# Mutating a nanobody against an AraC/XylS-type helix-turn-helix protein

The surface this nanobody covered was mostly helical, with a hydrophobic patch, a stretch of exposed backbone and several charged side chains around them. It belongs to an HTH araC/xylS-type domain-containing protein from Paenibacillus sp. Leaf72.

Target sequence: MGKIFQLQTREEIIHWFESKLFGPIIKLLSDNSKIQYVKIADRLMNMIHEQYDQEITLELYSKILNYHPVYLSRIFKREIGISFSDYLTDYRMKIAKVMLETTI

Starting nanobody: QVQLQESGGGLVQPGGSLRLSCAASGSVSSILPVGWYRQPPGKQREWVATILDSGRINYADSVKGRFAISRDNAKNTVYLQMNDLKPEDTAVYYCNAYWIGGPSWGQGTQVTVSS

Predicted starting complex, target first:
């Protein structure tokens, strides 16, 4: 019973290798999956905007969304144009600047 | 709430240039991260370029060296200078700004590069 989580972690690692080995083929087929990429990017953006003041990572969101962290990282950069961590840092700094400007 | 309006599209010959504008209005006391996107005929929308509040810039590989994104903070406007245009650049171009209230999309501006 307690080894189910170890199997899931191993399976996630296997998925990561499979996606990297088949990357060129998946790229050719991904044009038909772009609607899902937009939905995933939007969910990540909404989660950032709602939870920026908390400890958040792609690993946390990978568990919530049931995707591998590397996949989420690639989708975010493809759709937003910068990495998840860089966007989160910039968003936090923007919010802090806005709060200072409105507080006096 | 941020509202965006794209402009500057048109018909141009291959090798030509256009400058797109993304004017932001509403609650825009701070600079927003802005992304340019395009939707070619019969294809899904794809990312083109991004400029962050910090001034950090990135481009899609297909447009590097030909397109330049810039910002005029006084006008709350982000520009996309498109040089050496190719027929594959034909698309409806959209800007998107992610802000506290969530993403906001405009109606787009058509760019057509005739071959």
């Amino acid at each position: 019973m307690g080894k189910i989580f170890q199997l899931q972690t191993r399976e996630e690692i296997i998925h990561w290798f499979e996606s990297k080995l088949f990357g060129p083929i998946i790229k050719l087929l991904s044009d038909n999956s772009k609607i899902q990429y937009v939905k995933i990017a939007d969910r990540l953006m909404n989660m950032i905007h709602e939870q920026y003041d908390q400890e958040i990572t792609l690993e946390l969101y990978s568990k919530i969304l049931n995707y591998h962290p590397v996949y989420l990282s690639r989708i975010f950069k493809r759709e937003i144009g910068i990495s998840f961590s860089d966007y989160l840092t910039d968003y936090r700094m923007k919010i802090a600047k806005v709060m200072l400007e409105t507080t006096i | 709430q941020v509202q965006l309006q794209e402009s500057g599209g048109g018909l141009v010959q291959p090798g030509g240039s256009l400058r797109l504008s993304c004017a932001a209005s509403g609650s825009v006391s701070s600079i927003l991260p802005v992304g340019w996107y395009r939707q070619p005929p019969g294809k899904q929308r794809e990312w083109v370029a991004t400029i962050l509040d910090s001034g950090r810039i990135n481009y899609a590989d297909s447009v590097k060296g030909r397109f330049a994104i810039s910002r005029d903070n006084a006008k709350n406007t982000v520009y996309l200078q498109m040089n050496d245009l190719k027929p594959e650049d034909t698309a409806v171009y959209y800007c998107n700004a992610y802000w506290i209230g969530g993403p906001s999309w405009g109606q787009g501006t058509q760019v057509t590069v005739s071959s």

All structures and binding effects here were predicted by computer, not measured at the bench. Numbering is sequential along each chain, with no antibody scheme. Each design was made from, and compared with, the best so far, called the parent sequence. Mutations are always in the binder.

## Y98W/I100R

In CDR3, Tyr98 lay against target Met45 and Ile80, while Ile100 grazed target Tyr91. Carrying Y98W/I100R, the nanobody was predicted to bind more strongly, and it became the parent sequence. Trp98 kept both contacts and added target Val38, Ala41, Asp42 and Glu79, whereas Arg100 only brushed target Asn46. The broader ring may explain the gain, but neither mutation was tried alone.

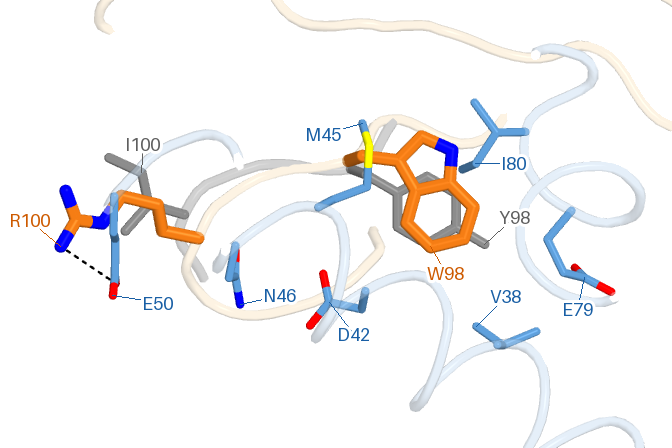
Y98W/I100R near target Asp42, Met45, Asn46 and Ile80, with old side chains gray, new ones orange and target residues blue. In every panel, a dashed line is a polar contact in that particular model; the description keeps to bonds found in a majority of the models.

## S54K

Ser54 in CDR2 rested against target Asp90. The S54K variant was expected to show weaker binding than the parent sequence. It could not be placed reliably on the target. Lysine would complement the aspartate's charge, so its length may have been the problem.

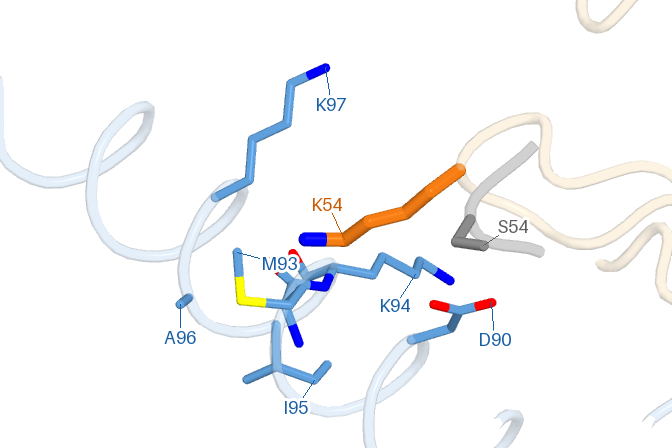
S54K laid onto the parent's pose, near target Asp90, Lys94 and Lys97.

## D53K/R100N

Asp53 in CDR2 formed a salt bridge with target Lys94, and Arg100 in CDR3 lightly touched target Asn46. With D53K/R100N, the modelled interaction was far weaker than that of the parent sequence. No dependable structure emerged. Repulsion between the new lysine and target Lys94 is plausible, though R100N may have contributed.

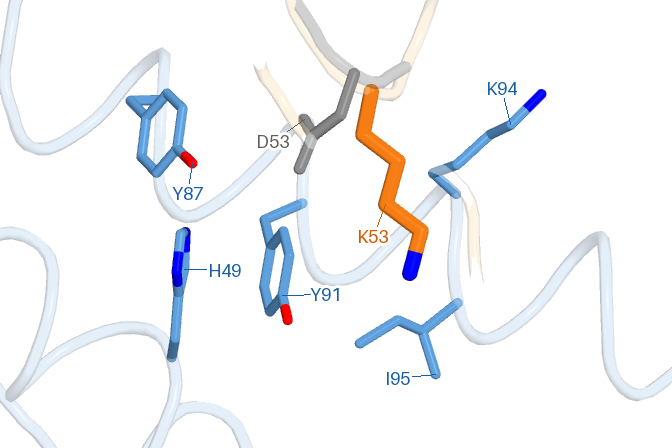
D53K with target Tyr87, Tyr91 and Lys94.

## D53I

This design changed only Asp53, the partner of target Lys94. D53I was predicted to lower affinity. Ile53 touched target Tyr91 and Lys94 but could not form the salt bridge. A hydrophobic side chain probably suited the lysine's charged tip less well than a polar one.

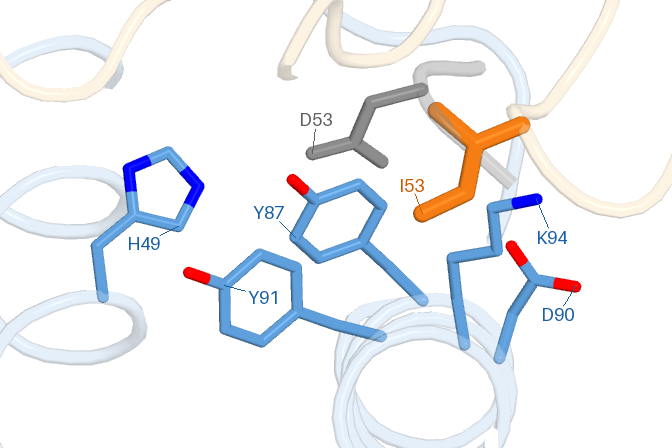
D53I beside target Tyr91 and Lys94.

## S54E/P103N

Ser54 contacted target Asp90, and Pro103 in CDR3 sat against target Asp42. When S54E/P103N was introduced, the computed complex was far weaker. Its geometry was uncertain. Glutamate may have brought both excess length and a like charge near target Asp90, although the two mutations were not separated here.

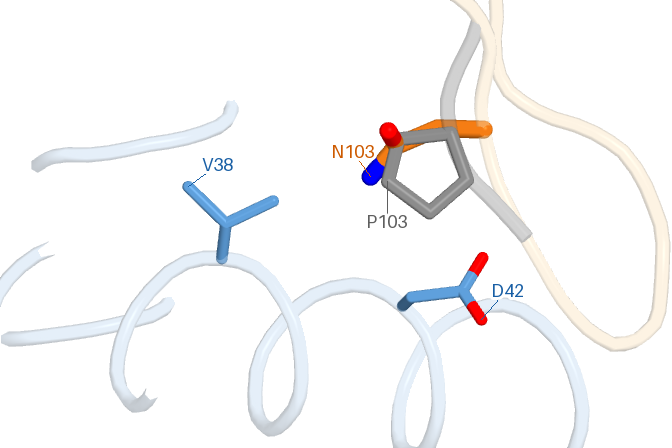
P103N laid onto the parent's pose, near target Val38 and Asp42.

## W98R/P103S

Trp98 covered the patch around target Met45 and Ile80, and both it and Pro103 met target Asp42. Carrying W98R/P103S, the nanobody was predicted to be a weaker binder. Arg98 still reached Met45 and Ile80 and formed a salt bridge with Asp42, which Ser103 hardly touched. Binder Asp53 also sat close to the like-charged target Asp90. The new ion pair apparently did not make up for the reduced packing.

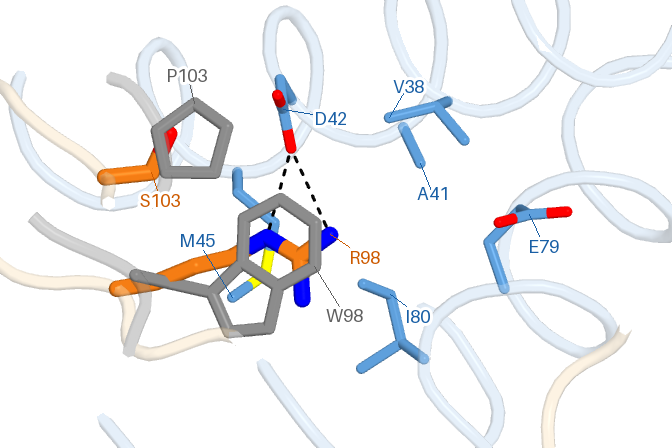
W98R/P103S with target Asp42, Met45 and Ile80.

## P33Y

Pro33 in CDR1 lay against target Met45 and Tyr87. The P33Y variant was expected to show far stronger binding, and it became the parent sequence. Tyr33 nestled against target Ile80 and Tyr87 and hydrogen-bonded to the Ile80 backbone. A ring for the hydrophobic patch plus a hydroxyl for the backbone probably explains the gain.

Elsewhere, binder Leu32 gained contacts with target Tyr87 and Asp90, and the backbone of binder Ser29 hydrogen-bonded to target Lys94. Trp98 lost target Ile80, and Pro103 lost target Asp42.

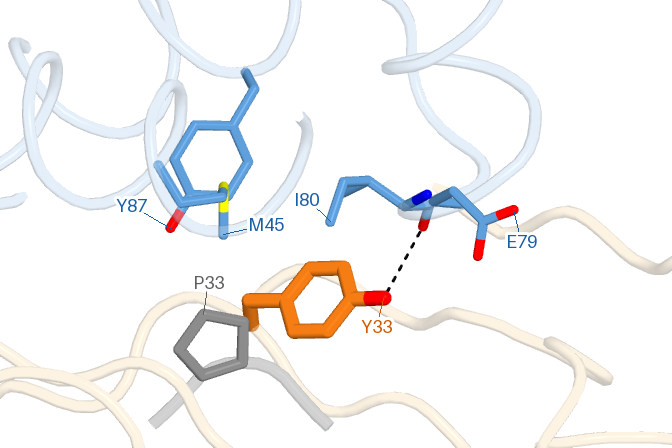
P33Y among target Met45, Glu79, Ile80 and Tyr87.

## T50I/W98F

Thr50 in CDR2 hydrogen-bonded to the backbone of target Ile80 and touched target Ile82. Trp98 now lay along target Met45, Asn46 and His49. With T50I/W98F, the predicted interaction was far weaker. There was no trustworthy pose to inspect, but isoleucine lacks threonine's hydroxyl and phenylalanine offers less surface than tryptophan, so either could have mattered.

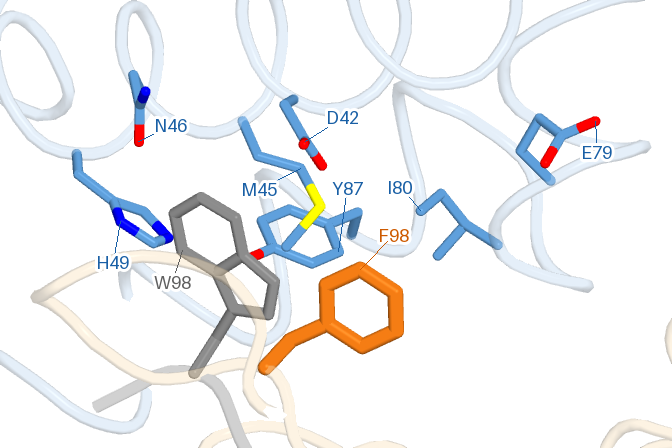
W98F near target Met45, Asn46 and His49.

## L52N/D53N

Leu52 in CDR2 sat among target Ile82, Tyr87 and Asp90, next to the salt bridge from Asp53 to target Lys94. L52N/D53N was predicted to lower affinity sharply. The binding mode was left unresolved. Placing a polar amide against hydrophobic side chains may have been costly, though a charge was removed at the same time.

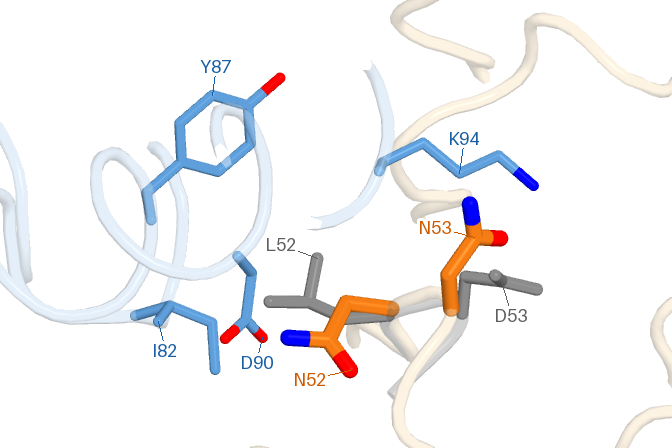
L52N/D53N laid onto the parent's pose, with target Ile82, Tyr87, Asp90 and Lys94.

## L32V/D53N

Leu32 in CDR1 touched target Tyr87, Asp90, Tyr91 and Lys94, and Asp53 paired with that lysine. When L32V/D53N was introduced, the modelled complex was about as tight as before, so the parent sequence stayed. Val32 kept only target Tyr91 and Lys94, and Asn53 touched Lys94 without a salt bridge. This tolerance suggests that L52N was the main liability in the previous design.

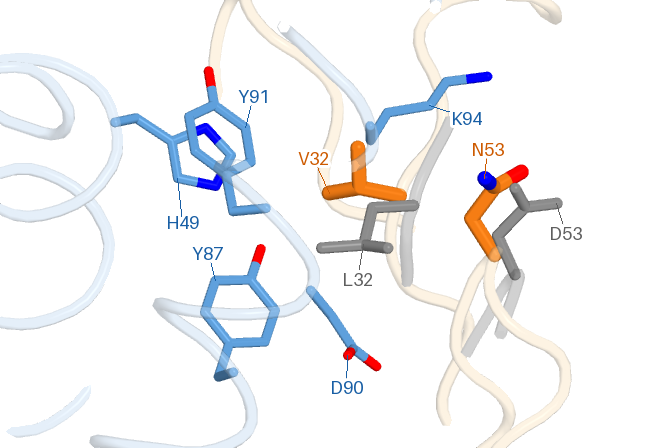
L32V/D53N facing target Tyr87, Asp90, Tyr91 and Lys94.

## W99Y

Trp99 in CDR3 hydrogen-bonded through its backbone to target His49. Carrying W99Y, the nanobody was predicted to bind much like the parent sequence, which was retained. Tyr99 kept that bond, and binder Arg100 gained packing and a hydrogen bond with target Tyr52. A backbone contact presumably depended little on which ring was attached.

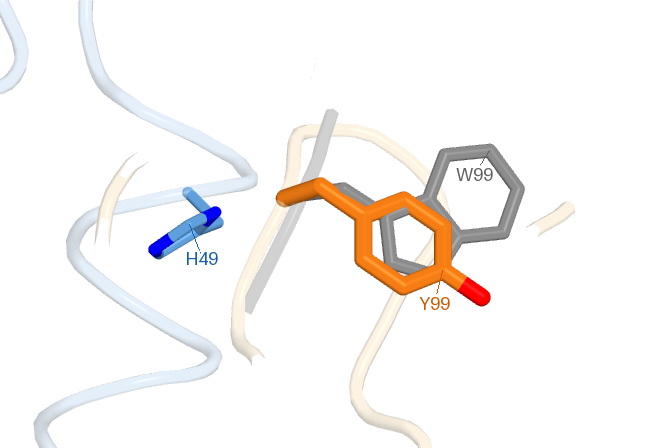
W99Y next to target His49.

## L32V/P103N

Leu32 still contacted target Tyr87, Asp90, Tyr91 and Lys94, while Pro103 now only skimmed target Asn46. The L32V/P103N variant was expected to show stronger binding, and it became the parent sequence. Val32 held target Tyr91 and Lys94, Asn103 made no lasting contact, and binder Ser54 gained packing against target Asp90. These contacts do not clearly explain the improvement or show which mutation caused it.

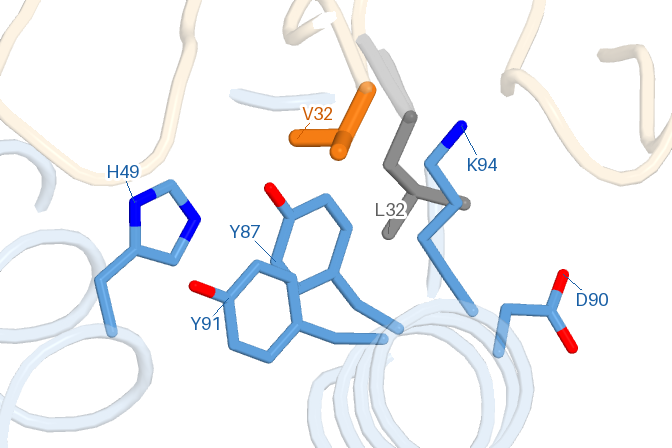
L32V with target Tyr87, Asp90, Tyr91 and Lys94.

## S29Y/L52G

Ser29 in CDR1 just reached target Lys94, and Leu52 leaned on target Ile82, Tyr87 and Asp90. With S29Y/L52G, the computed interaction was weaker. Tyr29 touched target Val98 and hydrogen-bonded through its backbone to target Lys94. Gly52 had no consistent contact, and binder Trp98 lost target Asp42 and Asn46. Removing the leucine side chain entirely may have outweighed anything the tyrosine added.

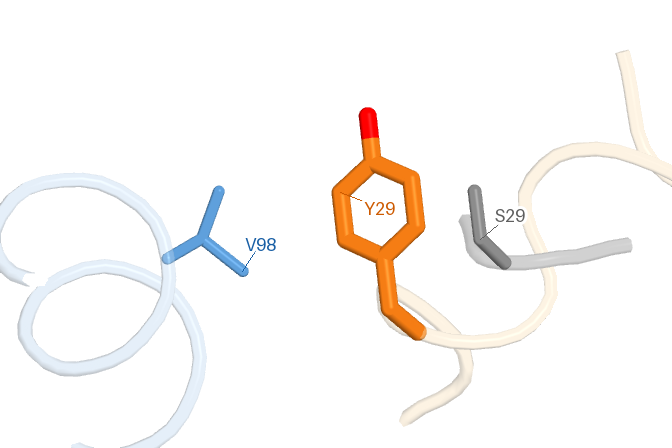
S29Y beside target Val98.

## S29G/I57F

Ser29 and the CDR2 residue Ile57 made only glancing contacts, with target Lys94 and Ile82 respectively. S29G/I57F was predicted to roughly preserve affinity and was not carried forward. Both replacements remained just as peripheral, which probably explains the tolerance.

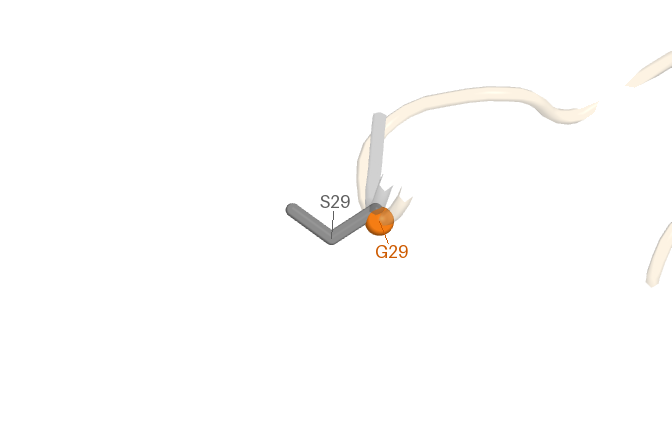
S29G, with no target residue close enough to draw.

## R56F/I57V

Arg56 in CDR2 lay against target Ile82 and Asp86 and formed salt bridges with target Asp86 and Asp90. Ile57 brushed the same isoleucine. When R56F/I57V was introduced, the predicted binding was about the same, and the parent sequence stood. Phe56 kept only target Ile82, Val57 had no regular partner, and binder Thr50, Leu52 and Ser54 lost some packing. The contacts do not explain why this cost so little.

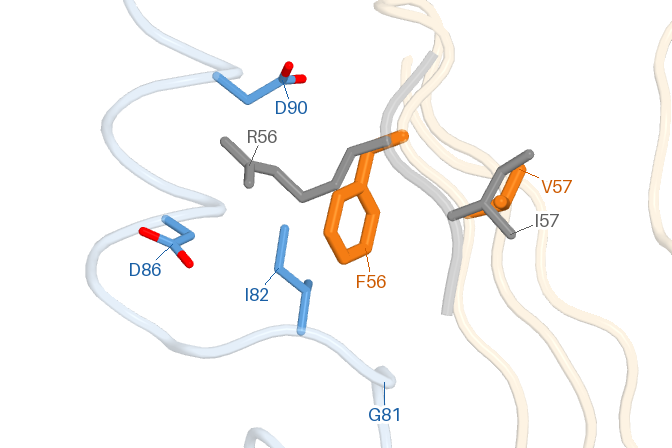
R56F/I57V near target Ile82, Asp86 and Asp90.

## Y33S/T50I

Tyr33 and Thr50 both hydrogen-bonded to the backbone of target Ile80, and the tyrosine also covered target Met45, Ile80 and Tyr87. Carrying Y33S/T50I, the nanobody was predicted to bind more weakly. Ser33 scarcely reached target Tyr87, while Ile50 rested on target Ile80, Gly81 and Ile82. That packing apparently could not replace the ring and both hydrogen bonds.

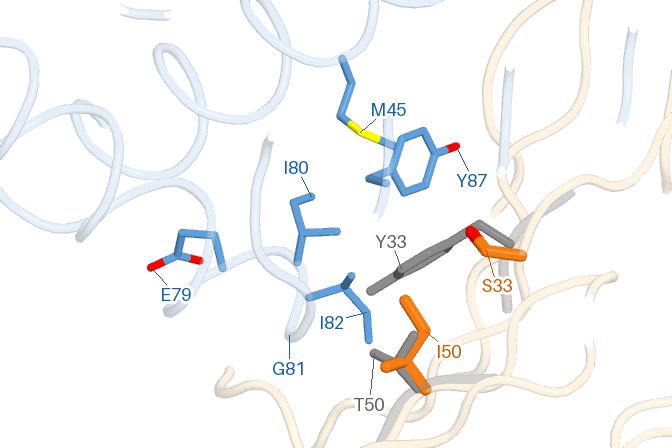
Y33S/T50I around target Met45, Ile80, Ile82 and Tyr87.

## L52A/D53S

Leu52 met target Ile82, Tyr87 and Asp90, and Asp53 held its salt bridge to target Lys94. The L52A/D53S variant was expected to bind on par with the parent sequence and was not adopted. Both smaller residues made only faint contacts, but binder Val32 picked up target Tyr87 and Asp90, which may have compensated.

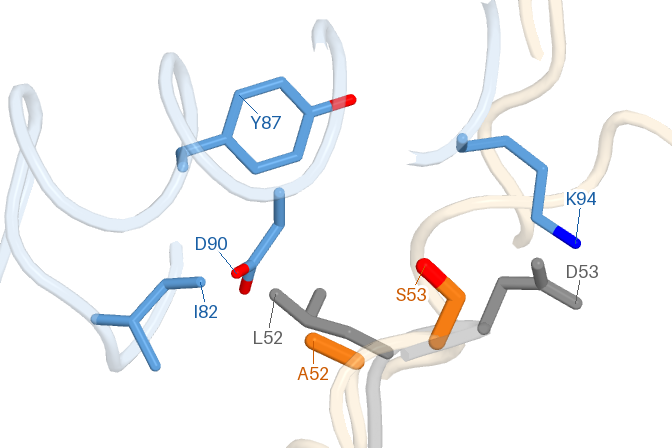
L52A/D53S with target Ile82, Tyr87, Asp90 and Lys94.

## The final sequence

The best design was L32V/P33Y/Y98W/I100R/P103N. It was predicted to bind far more strongly than the starting nanobody, and its interface was modelled with confidence.

Final nanobody: QVQLQESGGGLVQPGGSLRLSCAASGSVSSIVYVGWYRQPPGKQREWVATILDSGRINYADSVKGRFAISRDNAKNTVYLQMNDLKPEDTAVYYCNAWWRGGNSWGQGTQVTVSS

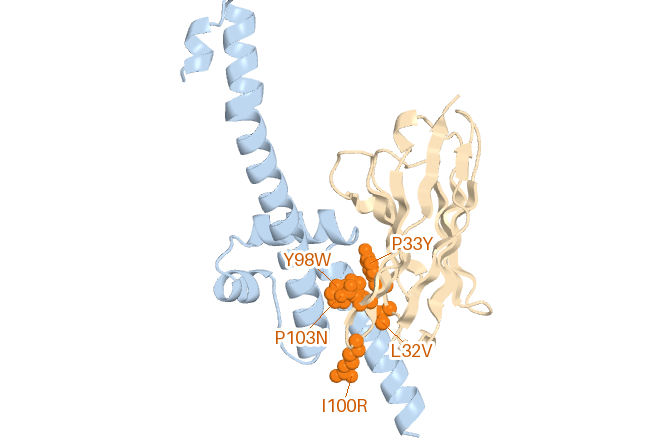
The whole final complex, with the target pale blue, the binder pale orange and the mutated side chains as orange spheres.

## What this target wants from a binder

The predictions favored aromatic cover over the hydrophobic patch, combined with hydrogen bonds to the exposed backbone. Binder Tyr33 did both and was the only mutation to give a predicted gain on its own. Binder Tyr37, Thr50 and Asn58 bonded to the backbone of target Glu79, Ile80 and Gly81 respectively, and Trp98 covered the helix around target Met45. Trp98 arrived with Arg100, which ended up against target Tyr52, and Val32 arrived with Asn103, so credit belongs to those pairs.

In the binder's CDR2, the predictions favored an aliphatic residue at 52, aspartate or a small neutral polar residue at 53, and serine at 54. The salt bridges from Asp53 and Arg56 were dispensable in some combinations, and positions 29, 57 and 99 tolerated some substitution.

The predictions argued directly against Ile53 and Lys54 in the binder. Less conclusively, since these mutations came in pairs, they argued against Lys53, Glu54, asparagine or glycine at 52, losing the Thr50 hydroxyl, and replacing Trp98 with arginine or phenylalanine.